# Binder variants against small ribosomal subunit protein bS6m-like isoform X1 from Corticium candelabrum

Target sequence: MPAYQLCLIVRATNKQGVASVIRRTALAILERNCVLKEIENLGERDLPYRMRSHQEYFTRGRYVFLHFHGAPTLIHDLNDDLQLETDIIRYSILKTASQLAVGHSLSSILAKVAN

Starting minibinder sequence: MSELSKEEIEARNEIIEFFVELAFIDKDSLEKLFEEFEAFKERLPESYEEDYKALRKAFKKHKLFKQ

Here is the predicted structure of the unmutated complex.
Amino acid sequence: MPAYQLCLIVRATNKQGVASVIRRTALAILERNCVLKEIENLGERDLPYRMRSHQEYFTRGRYVFLHFHGAPTLIHDLNDDLQLETDIIRYSILKTASQLAVGHSLSSILAKVAN
Amino acid sequence: MSELSKEEIEARNEIIEFFVELAFIDKDSLEKLFEEFEAFKERLPESYEEDYKALRKAFKKHKLFKQ
Repeated sequence: MPAYQLCLIVRATNKQGVASVIRRTALAILERNCVLKEIENLGERDLPYRMRSHQEYFTRGRYVFLHFHGAPTLIHDLNDDLQLETDIIRYSILKTASQLAVGHSLSSILAKVAN
Repeated sequence: MSELSKEEIEARNEIIEFFVELAFIDKDSLEKLFEEFEAFKERLPESYEEDYKALRKAFKKHKLFKQ
């Protein structure tokens, strides 16, 4: 079963607001018969540039990674859900070959999600 | 893929809450959360056995949890 990494830049609200976005995202993953492996809260950071999302501009965001396994055919549905989230500034879904084959550094992944 | 029972919906929500709690946890609270997680296994529907295994692995891999 393929492994995926969902990288989020979430609107930098309070802890409860960020947790709410994570819950909705995790539910969207689990509803599609995926299995969550790990959620990483990488903290609030300055964005590399001012980003526009859903008619608003942002200079800070919280980086969150969700690691999961799932069928490739269900990723389109997940994309549809994520595109509608006004509290998500940016996201990227990366397919990984396996846990042992991940070769990207954290800094390169963070730069990719910011684009 | 059929409609989930009330028990299955509640279990899924608890799995999500454990992942969220773990993502925001500090070392002082980790042991207590893990105890709550282990107690949860007694209520776990069999359809979520893989999810339970994954979450247990996530607890073990957490940088503040050295078991």

All structures and outcomes described here came from computation rather than measurement.

## Helices 1 and 3 of the binder

Once R to L at position 12 and F to L at position 19 were introduced, the design became a much weaker predicted binder. In the starting design, both sat on helix 1, R12 against target L27 and L30, and F19 across target L36, K37, E38 and I39. The variant could not be placed reliably. Shorter side chains may have left these surfaces uncovered, but the two effects were not separated.

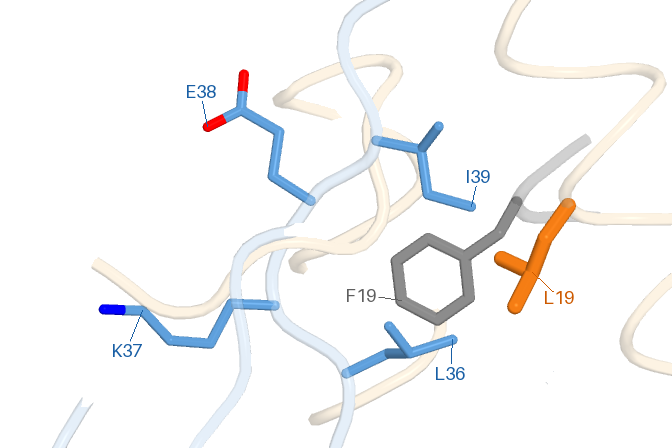
F to L at position 19, overlaid on the earlier pose near target L36 to I39, with the old side chain gray, the new one orange and target residues blue. Throughout, dashed lines are the polar contacts of just the one model drawn; the text follows the consensus of the predictions, so the two can differ.

The variant with A to P at position 58 and K to R at position 61 strongly reduced predicted affinity. On helix 3, A58 had grazed target K37, whereas P58 held no contact. R61 brushed target E38 as K61 had, and binder A54 settled against target K37. Proline lacks the backbone hydrogen that a helix needs, making it the likelier cause.

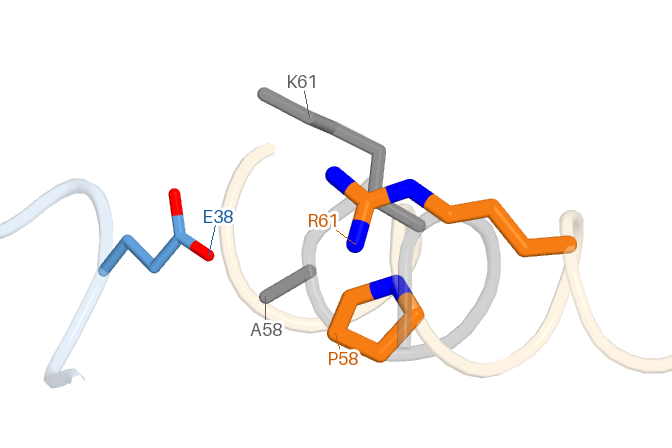
K to R at position 61 and A to P at position 58 near target E38, with the old binder overlaid on the new pose.

R to M at position 12, F to L at position 19, F to Y at position 24 and A to M at position 54 likely made a far poorer binder. No dependable pose emerged. F24 had lain among target K15, V18, A19, I22 and N41, while A54 had only skimmed target V35 to K37. Positions 12 and 19 had again changed together, so neither the added hydroxyl nor the larger M54 could be singled out.

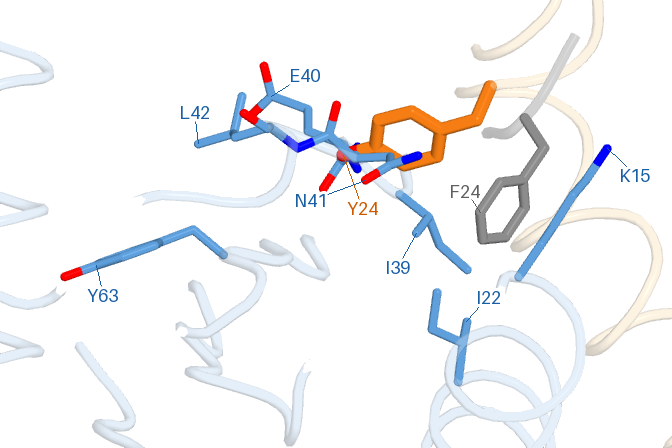
F to Y at position 24, overlaid on the earlier pose near target K15, I22, I39 and N41.

With I to L at position 15 and V to I at position 20, the binder was expected to track the working design closely. Position 15 lost its faint contact with target L30, and position 20 shifted from target A19 and I22 to I22 and R23. Binder E50 and D51 engaged target V35, and D51 hydrogen-bonded to the target L36 backbone, but binder E17 and F24 lost some packing. Gains and losses may have cancelled, and neither change was kept.

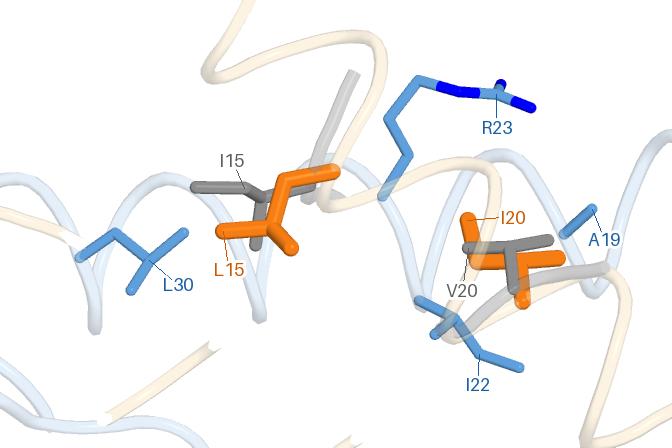
V to I at position 20 and I to L at position 15 beside target A19, I22, R23 and L30.

For I to A at position 15 with A to V at position 23, predicted affinity fell sharply, and the binder's placement became uncertain. I15 had been peripheral, but A23 had rested directly against target I39. Branched valine may have crowded that spot, although trimming I15 could also have loosened the binder's own fold.

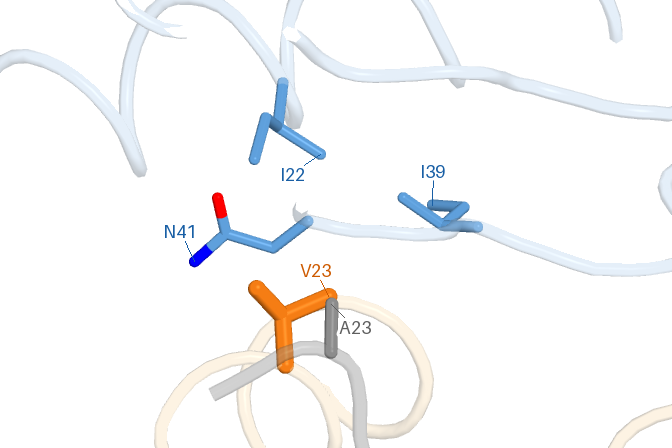
A to V at position 23 near target I22, I39 and N41.

## The contacts around target R23 and L30

Changing S to L at position 2, E to D at position 17, K to S at position 32 and D to S at position 51 left predicted affinity about the same. Positions 2 and 32 stayed off the interface. D17 gave up packing against target R23 but preserved the salt bridge, suggesting that a shorter acid sufficed. S51 grazed only target L30, while binder V20 reached target R23 and binder A54 met target K37. These changes were not adopted.

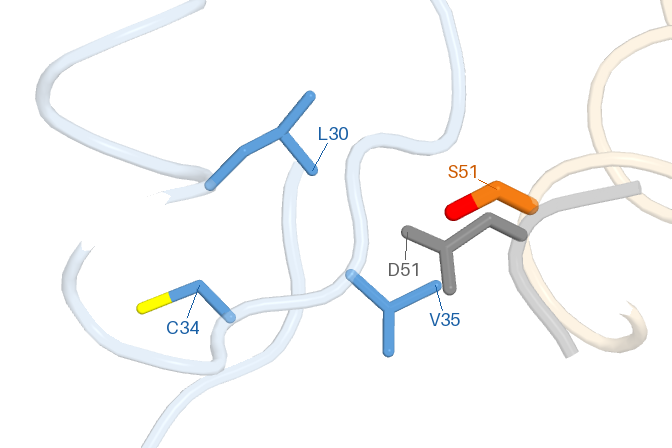
D to S at position 51 near target L30, C34 and V35.

Once I to M at position 15, E to W at position 17, E to M at position 50 and K to E at position 61 were introduced, predicted binding became far weaker. None of the new residues kept a lasting target contact. Tryptophan could not replace the salt bridge to target R23, and E61 put a negative charge near target E38. Either could have contributed.

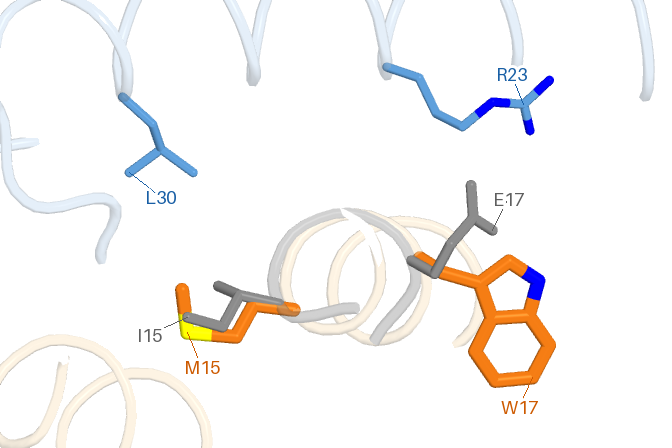
E to W at position 17 and I to M at position 15 near target R23 and L30.

The variant with I to W at position 16 and F to Q at position 24 greatly lowered predicted affinity and gave no trustworthy pose. I16 had fitted among target R23, A26, L27 and L30, where tryptophan was possibly too bulky. Polar glutamine also seemed ill suited to the nonpolar surface that binder F24 had covered.

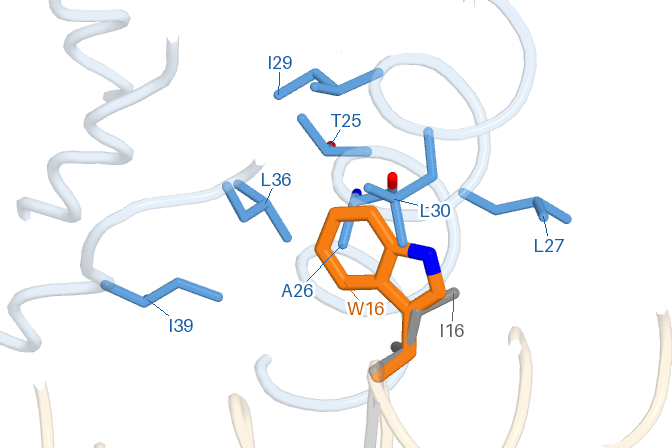
I to W at position 16, overlaid on the earlier pose near target A26, L27, L30 and L36.

## The target strand from V35 to N41 and its surroundings

S to L at position 2 and A to L at position 58 likely gave a better binder, and this variant became the working design. L2 remained away from the target. Where A58 had only grazed target K37, L58 lay against target E38, presumably along its nonpolar stem. Binder E50 and D51 also met target V35, with D51 hydrogen-bonding to the target L36 backbone. L58 was the more plausible source of the gain, since L2 had already appeared in a neutral variant.

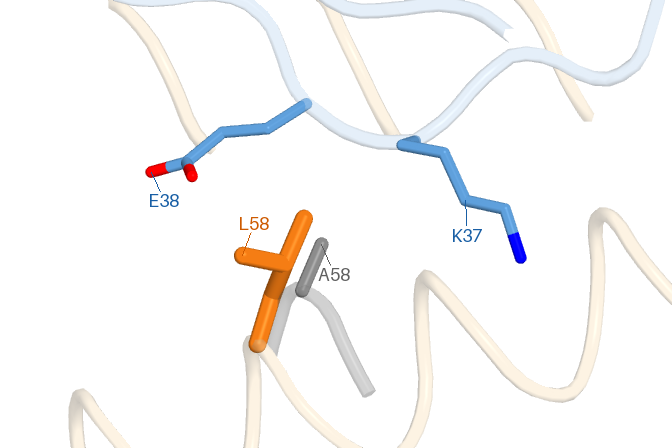
A to L at position 58 beside target K37 and E38.

With R to Y at position 12, E to N at position 17, L to K at position 58 and K to N at position 61, the binder was expected to fall far short of the working design. Its pose was unresolved. The changes removed the charges behind the salt bridges from binder E17 to target R23 and from binder K61 to target E38. They also replaced residues covering target L27, L30 and E38, so no single cause stood out.

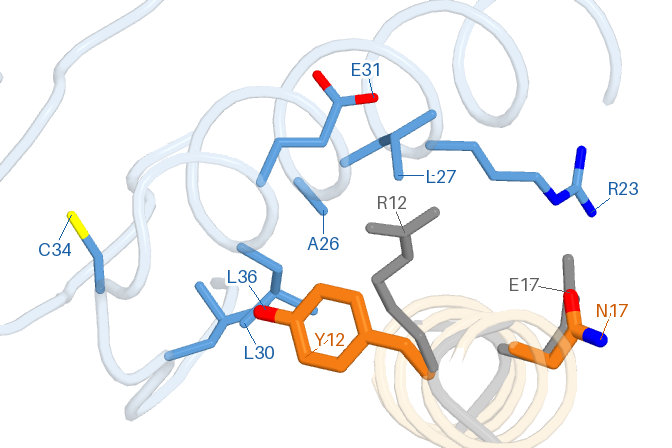
R to Y at position 12 and E to N at position 17, overlaid on the earlier pose near target R23, L27 and L30.

For R to Q at position 12, F to L at position 19, D to N at position 51 and L to M at position 58, predicted affinity dropped steeply. Q12, N51 and M58 retained their predecessors' contacts. L19 still touched target L36 and I39 but no longer K37 or E38. Binder F24 also left target N41, while binder V20 met target I22. The pattern suggested that the broad ring of F19 spanned the strand better than leucine.

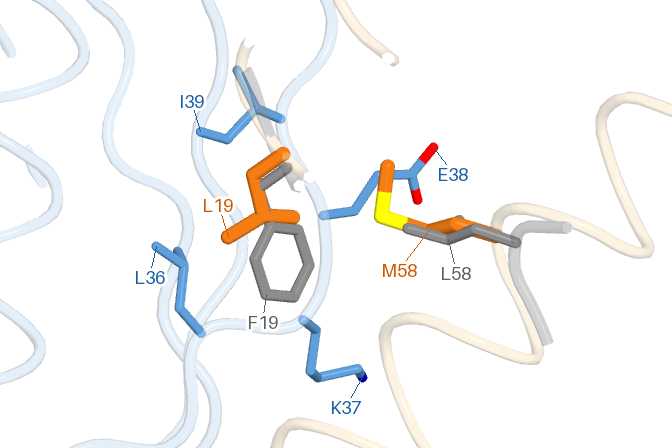
F to L at position 19 and L to M at position 58 along target L36 to I39.

Changing F to V at position 19, A to V at position 23, F to D at position 24 and L to N at position 58 greatly decreased predicted affinity, leaving no credible pose. Both aromatic contacts were removed, and position 23 grew beside target I39. Burying an acid near target V18 and I22 would probably be costly, though its share was unknown.

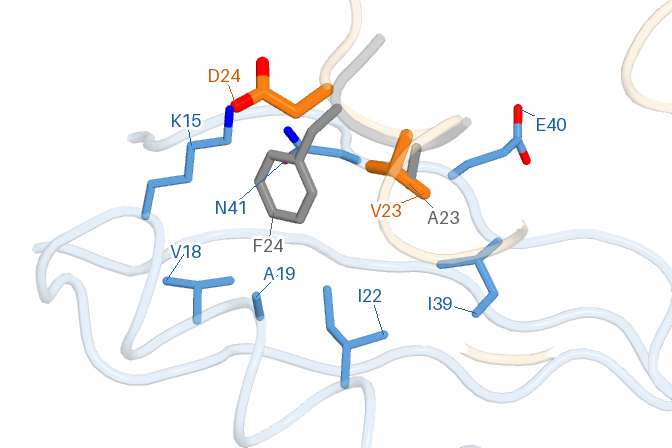
F to D at position 24 and A to V at position 23, overlaid on the earlier pose near target V18, I22 and I39.

Once E to D at position 17 and A to G at position 23 were introduced, the design became a much weaker predicted binder without a well-defined pose. D17 had earlier been tolerated opposite target R23, which pointed to glycine. Glycine removes the methyl group that met target I39 and tends to destabilize helices.

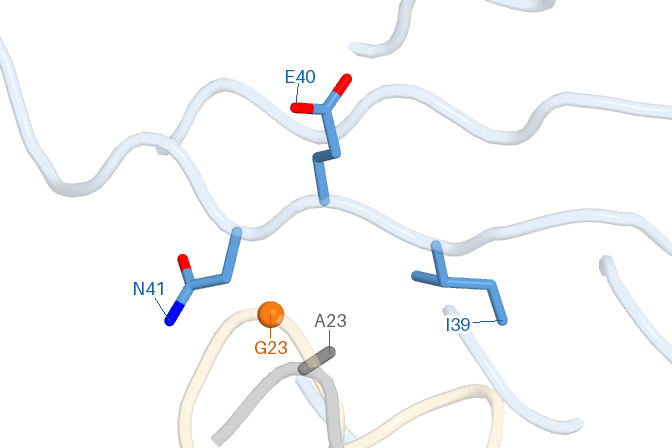
A to G at position 23, overlaid on the earlier pose near target I39, E40 and N41.

The variant with F to L at position 24 and K to E at position 61 reduced predicted affinity. L24 retained target K15, A19 and N41 but lost V18 and I22, while binder V20 gained contact with target A19, I22 and R23. E61 could not form the salt bridge to target E38. Leucine appeared to fill the aromatic site only partly, but the charge reversal may also have mattered.

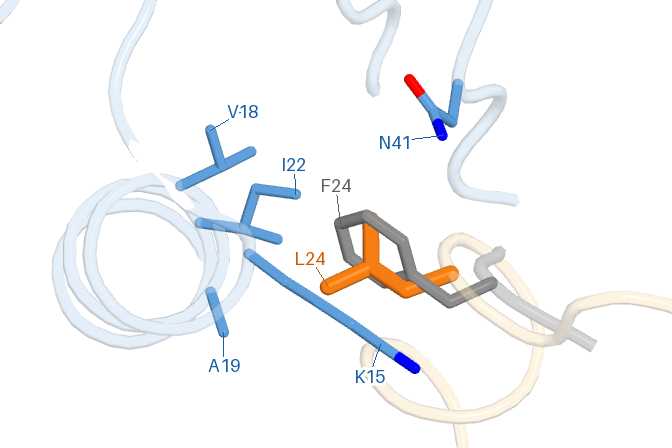
F to L at position 24 among target K15, V18, A19, I22 and N41.

S to D at position 29, R to K at position 43, L to V at position 44 and K to R at position 61 likely left the binder on par with the working design, and were not retained. The first three, in helix 2 and the following loop, lay off the interface. R61 maintained the salt bridge to target E38, supporting the inference that proline had caused the earlier loss.

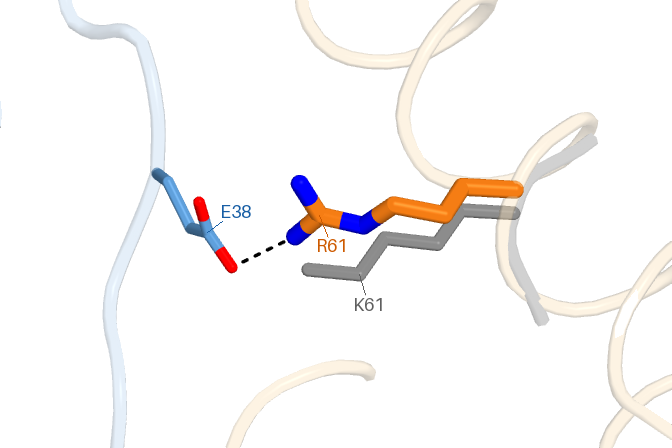
K to R at position 61 beside target E38.

With E to Q at position 17, F to S at position 24, D to V at position 51 and A to L at position 54, the binder was expected to underperform the working design badly. No reliable placement was found. Q17 lacked the charge that paired with target R23, and S24 was probably too small to replace the ring. V51 had no side-chain partner for the target L36 backbone, and L54 added bulk beside target K37. Their effects could not be disentangled.

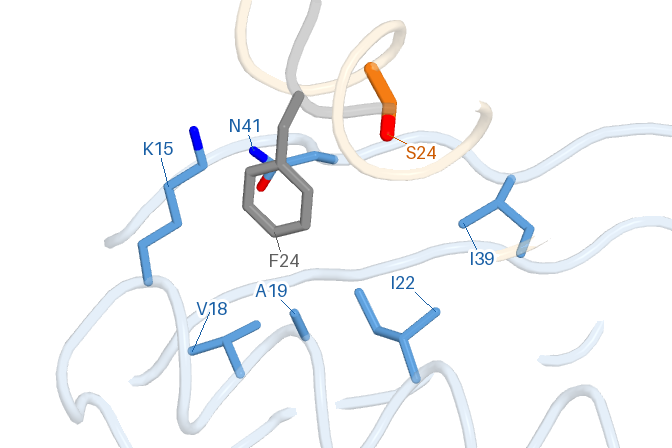
F to S at position 24, overlaid on the earlier pose near target K15, V18, I22 and N41.

For E to D at position 17 with D to S at position 51, predicted affinity stayed level, and the working design was unchanged. D17 preserved the salt bridge to target R23, which binder V20 now also touched. S51 lost contact with target V35 but kept the hydrogen bond to the target L36 backbone. The polar interactions apparently mattered more here than side-chain length.

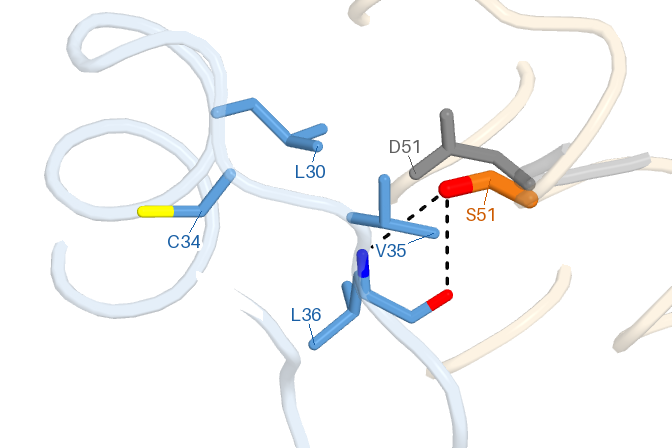
D to S at position 51 near target L30, C34, V35 and L36.

Changing M to S at position 1, L to F at position 22, D to S at position 51 and H to R at position 62 increased predicted affinity, and all four were kept. Only S51 engaged the target, again bonding to the L36 backbone without packing against V35. Binder Y48 gained target L30 and binder V20 gained target I22, while the salt bridge from binder K61 to target E38 disappeared. The contacts did not reveal which change was responsible.

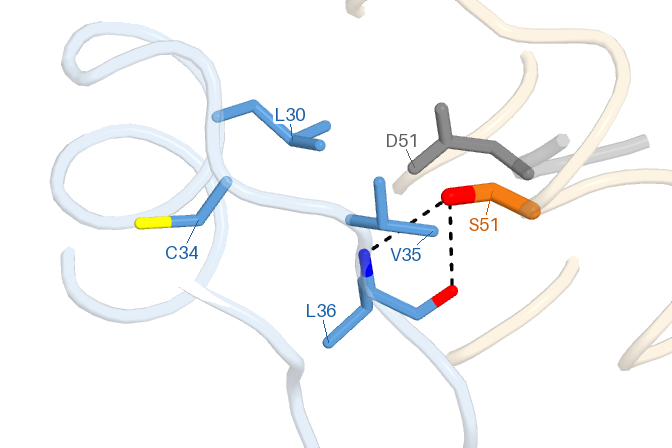
D to S at position 51 beside target V35 and L36, with L30 and C34 also drawn.

## The whole interface

This variant was the best overall, with a confidently modelled interface and far better predicted binding than the start. It carried S1, L2, F22, S51, L58 and R62.

Final sequence: SLELSKEEIEARNEIIEFFVEFAFIDKDSLEKLFEEFEAFKERLPESYEESYKALRKLFKKRKLFKQ

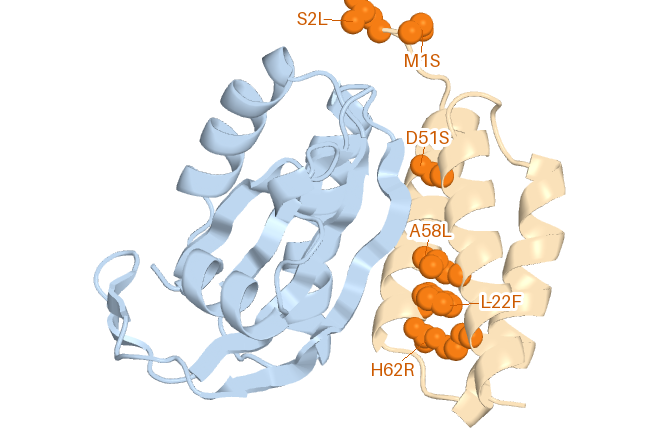
The final complex, with the target pale blue, the binder pale orange and side chains that differ from the start as orange spheres.

The predictions favored leaving the contact face of helix 1 intact: R12 and I16 against target L27 and L30, F19 across target L36 to I39, and F24 against target V18, A19 and I22. They favored V or I at position 20, alanine at position 23 beside target I39, and an acid at position 17 for target R23. On helix 3, they favored leucine at position 58 against target E38, tolerated D or S at position 51 for the target L36 backbone, and retained A54 beside target K37. The salt bridge from position 61 appeared dispensable.

The predictions disfavored variants that replaced R12 or either interface phenylalanine, enlarged I16, resized A23, removed the charge at position 17, or placed proline at position 58 or glutamate at position 61. Because every variant combined several changes, these preferences remained inferences.